The starting design is an antibody Fv modelled against a HEPN domain-containing protein. Every structure and binding effect here is a computer prediction, not a measurement.

Target: MSEIEALLKRAGDSLAAARTLLREGFPDYAASRAYYAMFYVAEALLAHLGQSYSSHAAVIAALGREYAKTSRLHPKFHRWLISAQDFRNVGDYGVEAHVSDEQARMLCGWAEEFLGAAGAYLSGGGGDEQ

Starting design: VH: QVQLQESGPGLVKPSETLSLTCTVSGFSVSEHALHWVRQAPGKGLEWLGVIFDESLKSYNTPFTSRLTISVDTSKNQFSLKLSSVTAADTAVYYCARSERRYLDHWGQGTLVTVSS VL: EIVLTQSPDFQSVTPKEKVTITCRASQSVGNYLHWYQQKPDQSPKLLIKHASTRHSGIPSRFSGSGSGTDFTLTINSLEAEDAATYYCQQAGFIKYTFGQGTKLEIK

Folding the sequences together gives this model.
């Protein structure tokens, strides 16, 4: 299994976990898993260009530079990842939810769409077309 | 029909690793949070941990250094490994799934005895 | 860590009496408090979910109440088959905990 395939699998697994967490009533954890799903998608896209980074900030910046500014992918995905990073770290908040069910569902939808677009881009020859 | 069934050795030597498998049917391990719970003879229920996937697990605090819960989606199974066991780990071990944070289905339980 | 303290630990009860078991959480768990019944040599069975909702197939003599930190399981008109150990369990946090149990005997 290639590095790109492993990262996309990890993204899919994180999205599935996010959906389970949402059904279980843990929207804060679901939001965090959705962020990581999108983060792994970004890492896979950068690995396609032979790039890897050691920080979340560097990955997000590189996604913007290599995929959003160039229009290799729709710029919304970079904006979504930026917005989602606020949910990266989660504690066990108990009954005091910081994230609504609606927000968590939105983030899961973002992760699903980003994973789908990246999958199509990487399997479809990776052109600069939109 | 939802079913969970524990399997594994009933006897484990002190200092070794206790290893159990839960086989599920009627649902996919990827669709629910999956739990291990144990009960020492004559004692109460003790929650051990939960797995949502390999990237998100949470363990009862006393077990964080010894416990590993894993999932195998291809076999529709999840597992428990508890290292460095002592007689205090002798218990009936249950696997369970949750629905909206309650444990709605449980396995029948399997007794594991830690003895020389 | 969320500690659940049940009271009493043990109670011997005459049939048809009302039985009350309490569970107190060390922190608020909202309505994420569940009750289980366990008979000898059996797996636990869910009775009450989310503090007050009876699970499917549970007789109406069982009821639950409370929220936050203080919860009660009530058995109205106890039957002989209700002899069992009862556990509360919190899921207000991702790390679940059980109460120590309350054993009911009929006599």

Numbering runs sequentially along each chain. The second VH loop lies against the target's helices, with VH F52 on target T20, L21 and F26. The third VH loop hydrogen bonds to target E24 and G25, while VL F93 and I94 meet the target loop around D92.

The first mutant is VH E31N with VL I94T. VH E31 makes a backbone hydrogen bond to target R23, and VL I94 nestles against target F26, Y29 and D92. The mutant comes out far behind in the prediction. It has no reliable placement on the target, so contacts cannot tell us which swap is responsible.

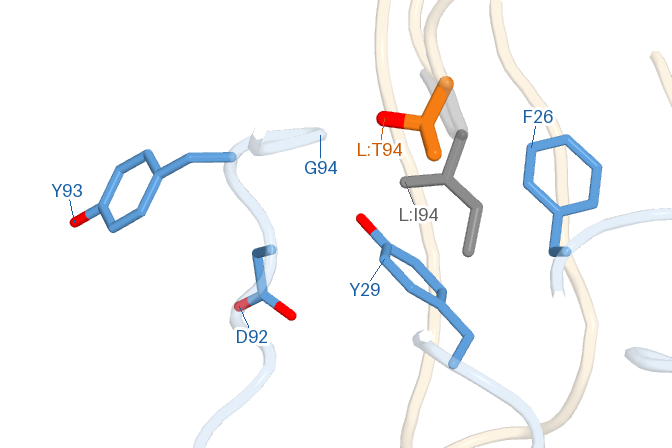
VL I94T near target F26, Y29 and D92, with the old side chain in gray, the new one in orange and target residues in blue. Only one of the repeated predictions is pictured each time, with dashes for its possible hydrogen bonds; the discussion ignores those that don't recur across predictions.

VH E31T/E99K, also made from the start, alters the same neighbor of target R23 and a glutamate that grazes target E24. The modelled interaction gets much weaker. Lysine might seem a natural partner for an acidic residue, but the complex is too uncertain to show what either new side chain does.

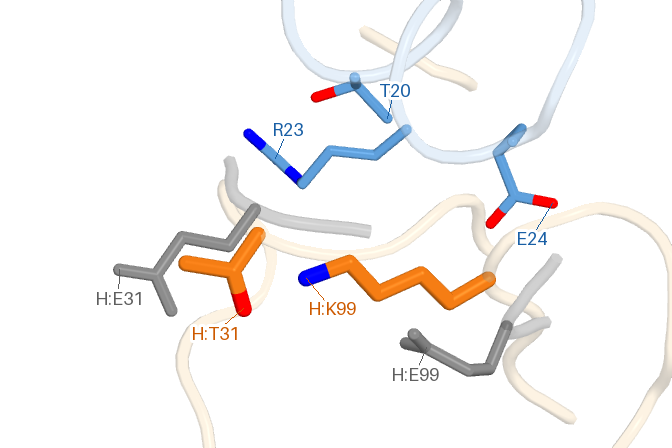
VH E31T/E99K laid onto the earlier design's pose, beside target T20, R23 and E24.

Next is VH L56N/S58H. The leucine rests on target L21, Y29 and R33, whereas the serine has no lasting contact. This pair comes out ahead in the prediction and becomes the best design so far. VH N56 keeps only target R33, and VH H58 takes over target Y29. A polar amide beside arginine and a ring beside tyrosine may divide the work better, though neither swap is tested alone.

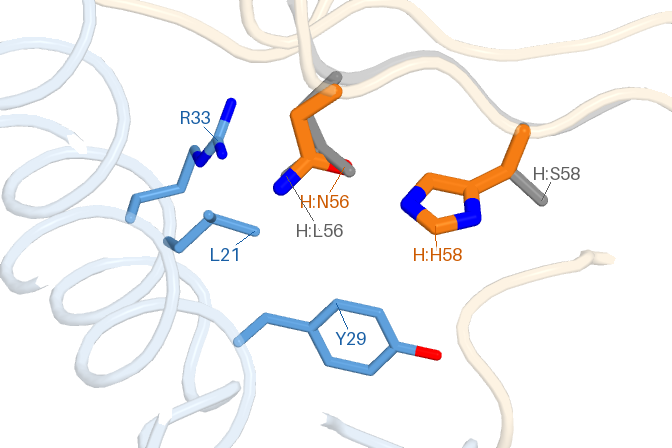
VH L56N/S58H with target L21, Y29 and R33.

VH R101L replaces an arginine that hydrogen bonds to the backbone of target E24 and G25 and leans on target F26. The prediction puts it far behind, and no dependable pose emerges. Leucine's side chain cannot donate hydrogen bonds, which probably costs the loop an anchor.

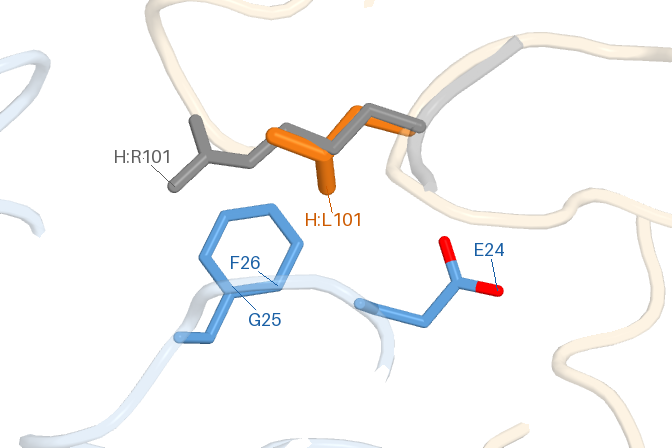
VH R101L superimposed on the earlier pose, with target E24, G25 and F26.

In VL I94P, the outgoing isoleucine touches target F26, Y29 and D92 and has a backbone hydrogen bond to that aspartate. The result is a much weaker modelled interaction. Proline still reaches both aromatic rings but loses target D92, and VH N56 and H58 slip from their partners. Its rigid ring and missing backbone NH are plausible causes.

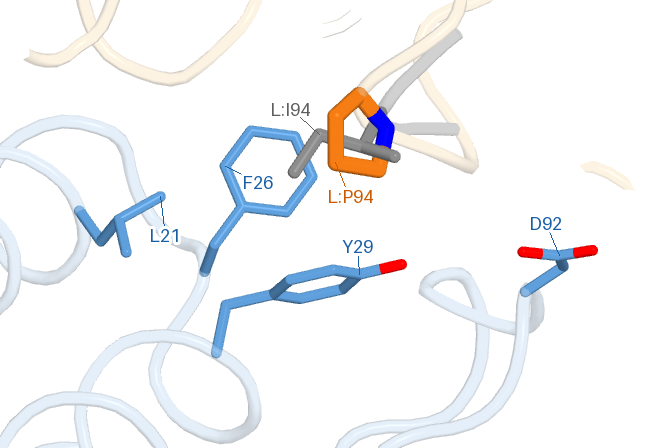
VL I94P among target L21, F26, Y29 and D92.

VH S55E changes a serine that, in the best design so far, has a backbone hydrogen bond to target R33. The modelled interaction gets stronger, and the swap is kept. Glutamate forms salt bridges with target R10 and R33, and both touches and hydrogen bonds to target Y40. Its reach and negative charge appear to suit this basic patch, outweighing some lost packing between VL I94 and target D92.

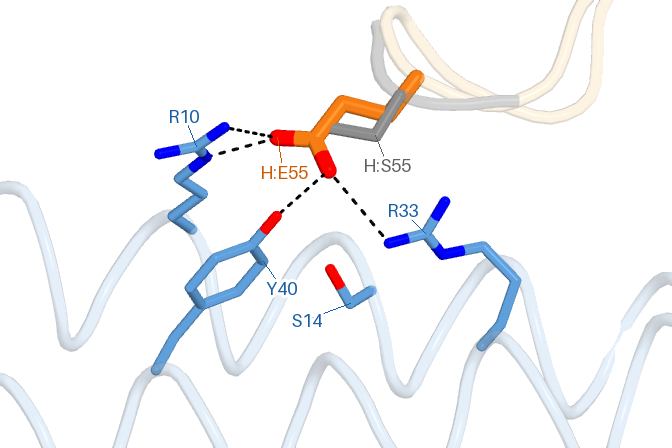
VH S55E with target R10, S14, R33 and Y40.

VH H58F exchanges the ring that lies against target Y29. This mutant comes out behind in the prediction. Phenylalanine still meets the tyrosine, but despite gains elsewhere, VH E55 loses target Y40 and VH S30 loses its bond to target T20. The larger, nonpolar ring may nudge VH out of position.

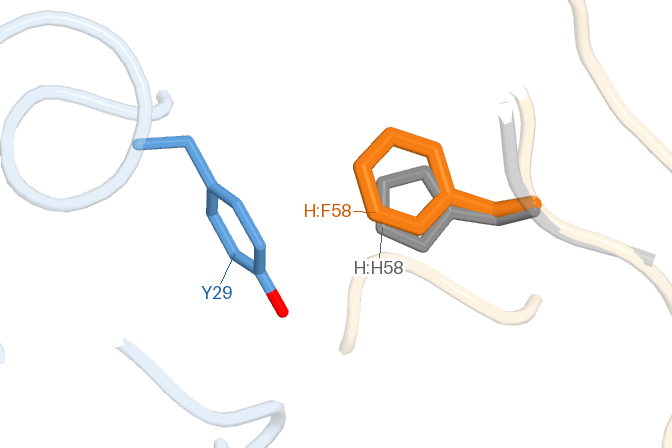
VH H58F beside target Y29.

With VL I94T/Y96R, the swaps fall on the isoleucine against target F26 and Y29 and on a tyrosine that only brushes target E24 and F26. The modelled interaction weakens sharply. VL T94 retains the aromatic contacts and VL R96 forms a salt bridge with target E24, but VH E55 loses target Y40 and VH N56 loses target R33. Those losses may outweigh the bridge, though this pair alone cannot assign blame.

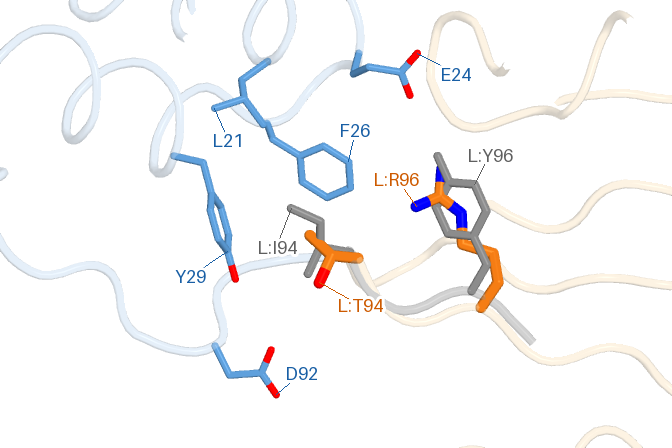
VL I94T/Y96R with target E24, F26, Y29 and D92.

VH R101T puts a small polar residue in place of the arginine holding target E24, G25 and F26. It lands far behind in the prediction, without a trustworthy pose. Since leucine fared similarly, the position seems to need arginine's combination of length and hydrogen bond donors.

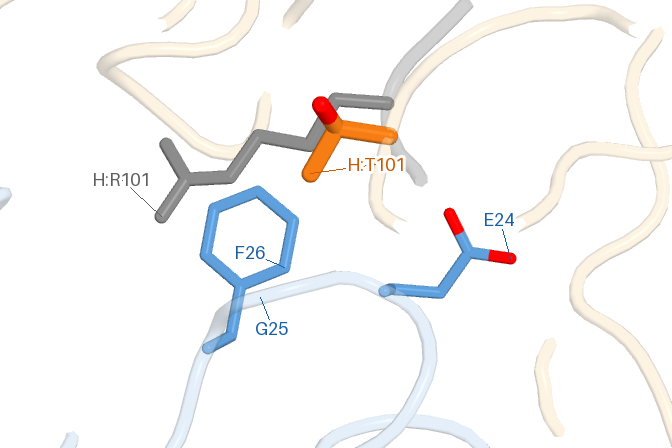
VH R101T overlaid on the earlier pose, near target E24, G25 and F26.

VL Y32F/G92K works at the edge of the interface, where the tyrosine skims target V95 and the glycine skims target G94 and V95. Here the modelled interaction gets far weaker. VL F32 has no stable partner, VL K92 hardly reaches target F26, and VL F93 trades target D92 and G94 for Y93. A long side chain replacing glycine could disturb the loop, although the lost hydroxyl may also matter.

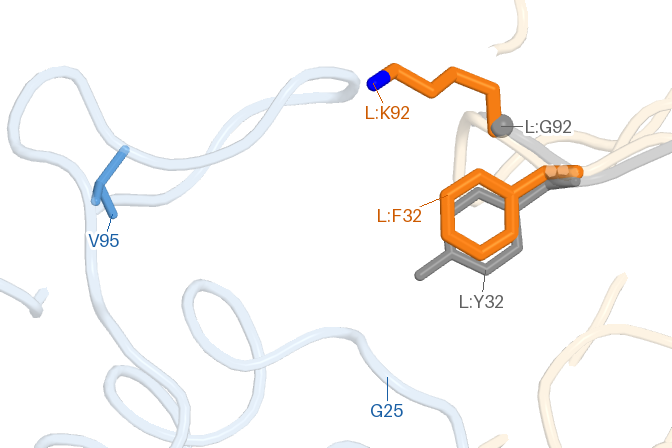
VL Y32F/G92K with target G25 and V95.

VL K95T/Y96R replaces two residues in faint contact, the lysine with target D92 and the tyrosine with target E24 and F26. The prediction places this mutant ahead, and both swaps carry forward. VL T95 hydrogen bonds to target D92 through backbone and side chain, while VL R96 makes a salt bridge with target E24. VH E99 also gains a backbone bond to that glutamate, and VL I94 again presses on target D92. Better pairing with both acidic residues is the likely benefit.

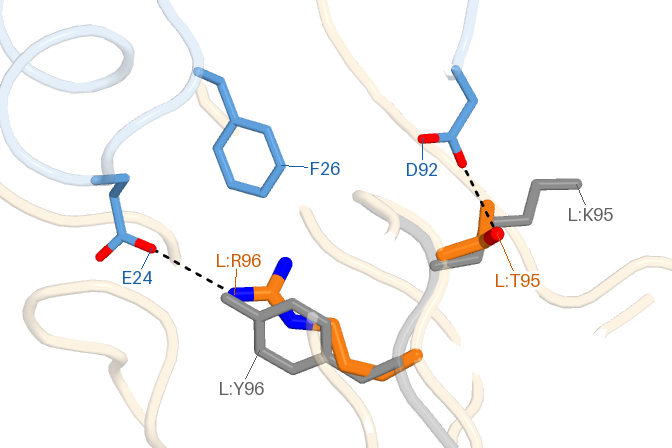
VL K95T/Y96R with target E24, F26 and D92.

VL I94T now appears alone, replacing the isoleucine that contacts target F26, Y29 and D92. The modelled interaction gets weaker. Threonine preserves those contacts and adds a hydrogen bond to target D92, but VL T95 loses its own bonds there. The neighboring threonines may compete for the aspartate, and the target's aromatic rings probably prefer the greasier isoleucine.

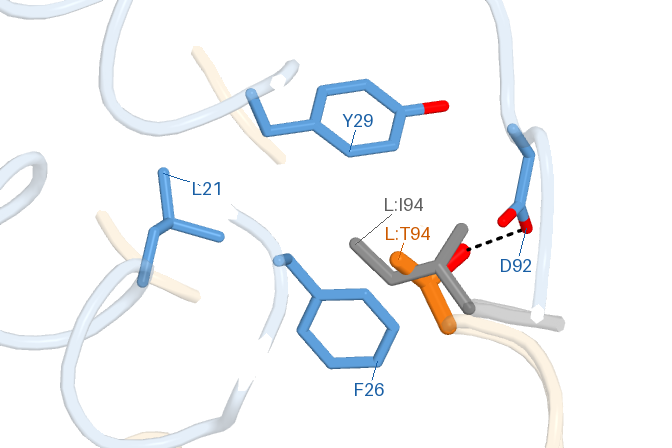
VL I94T against target L21, F26, Y29 and D92.

VH H58Q with VL R96G changes both the ring on target Y29 and the arginine paired with target E24. This combination falls far behind in the prediction. Neither new residue holds a steady contact, and VH E99 loses its bond to target E24. Giving up ring packing and a salt bridge together likely explains the drop, in unknown proportions.

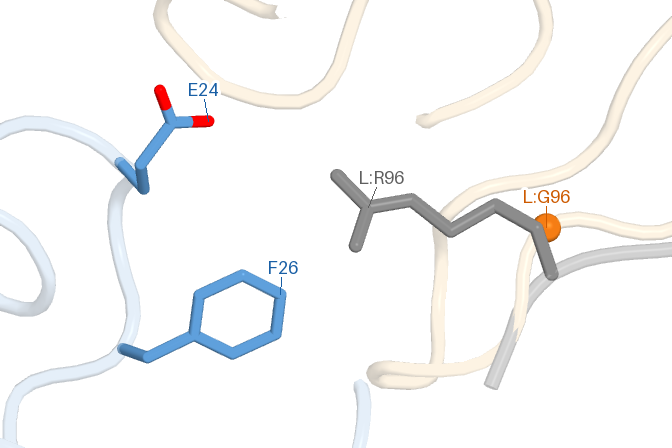
VL R96G near target E24 and F26.

Another mutant joins VH H32S with VL F93L. The histidine just grazes target T20, while the phenylalanine spreads over target D92, Y93 and G94. It comes out ahead in the prediction and is the new best design so far. VH S32 remains marginal, and VL L93 touches only target D92. VH E31 gains a backbone bond to target T20 and VL Y32 settles on target V95, though VL T95 loses its bonds to target D92. Smaller side chains may let their neighbors seat better, but the contacts offer no clear explanation.

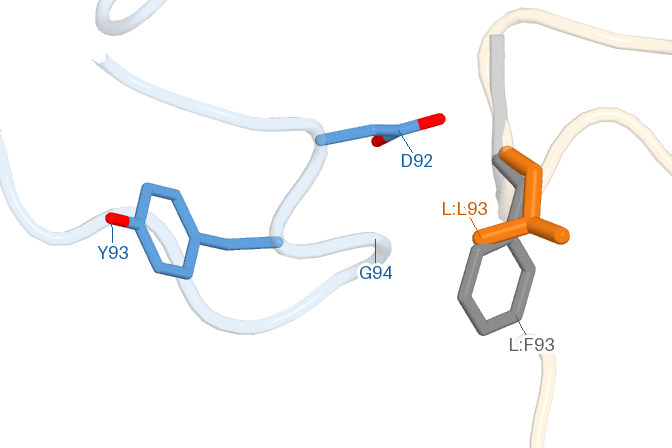
VL F93L with target D92, Y93 and G94.

VH E31Y/H58R swaps a glutamate with backbone bonds to target T20 and R23, along with the histidine on target Y29. A much weaker modelled interaction follows. VH Y31 keeps those bonds and adds target A16, and VH R58 still meets target Y29. However, packing disappears between VH F52 and target E24, VH N56 and target R33, and VL L93 and target D92, suggesting that the added bulk shifts the overall fit.

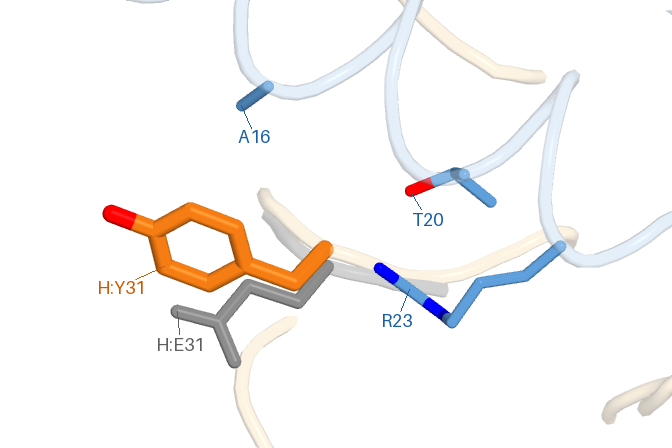
VH E31Y beside target A16, T20 and R23.

The best design overall carries VH H32S/S55E/L56N/S58H and VL F93L/K95T/Y96R. It comes out far ahead of the start in the prediction, with a confidently modelled interface.

Final design: VH: QVQLQESGPGLVKPSETLSLTCTVSGFSVSESALHWVRQAPGKGLEWLGVIFDEENKHYNTPFTSRLTISVDTSKNQFSLKLSSVTAADTAVYYCARSERRYLDHWGQGTLVTVSS VL: EIVLTQSPDFQSVTPKEKVTITCRASQSVGNYLHWYQQKPDQSPKLLIKHASTRHSGIPSRFSGSGSGTDFTLTINSLEAEDAATYYCQQAGLITRTFGQGTKLEIK

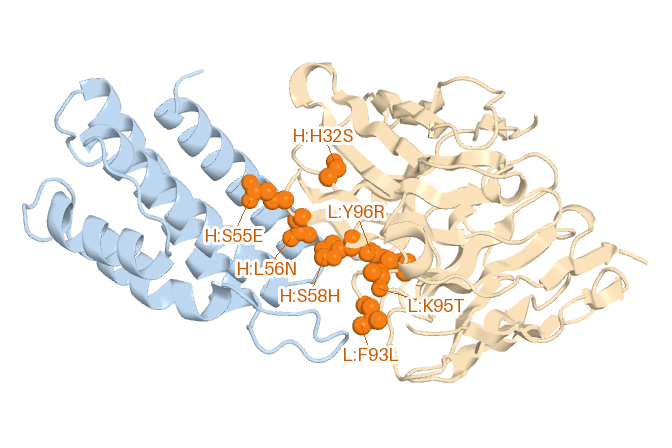
The whole final complex, with the target in pale blue, the binder in pale orange and side chains that differ from the start as orange spheres.

The predictions favor a binder that surrounds target E24, with arginine at VH 101 to hold the nearby backbone, serine at VH 98 for a hydrogen bond and arginine at VL 96 for a salt bridge. That last arginine came out ahead alongside VL T95, with VL I94 intact. They also favor glutamate at VH 55, facing target R10, R33 and Y40. Between these charged sites, the target's nonpolar surface is best matched by phenylalanine at VH 52, isoleucine at VL 94 and histidine at VH 58, accompanied by VH N56. The smaller VH S32 and VL L93 are favored as a pair.

The predictions argue against shortening VH R101, putting threonine or proline at VL 94, or replacing VH H58. Swaps at VH E31 and VL G92 also deserve caution, although they appear only in pairs. A new contact is worth judging by what happens around it, since several mutants gain one while the modelled interaction as a whole gets weaker.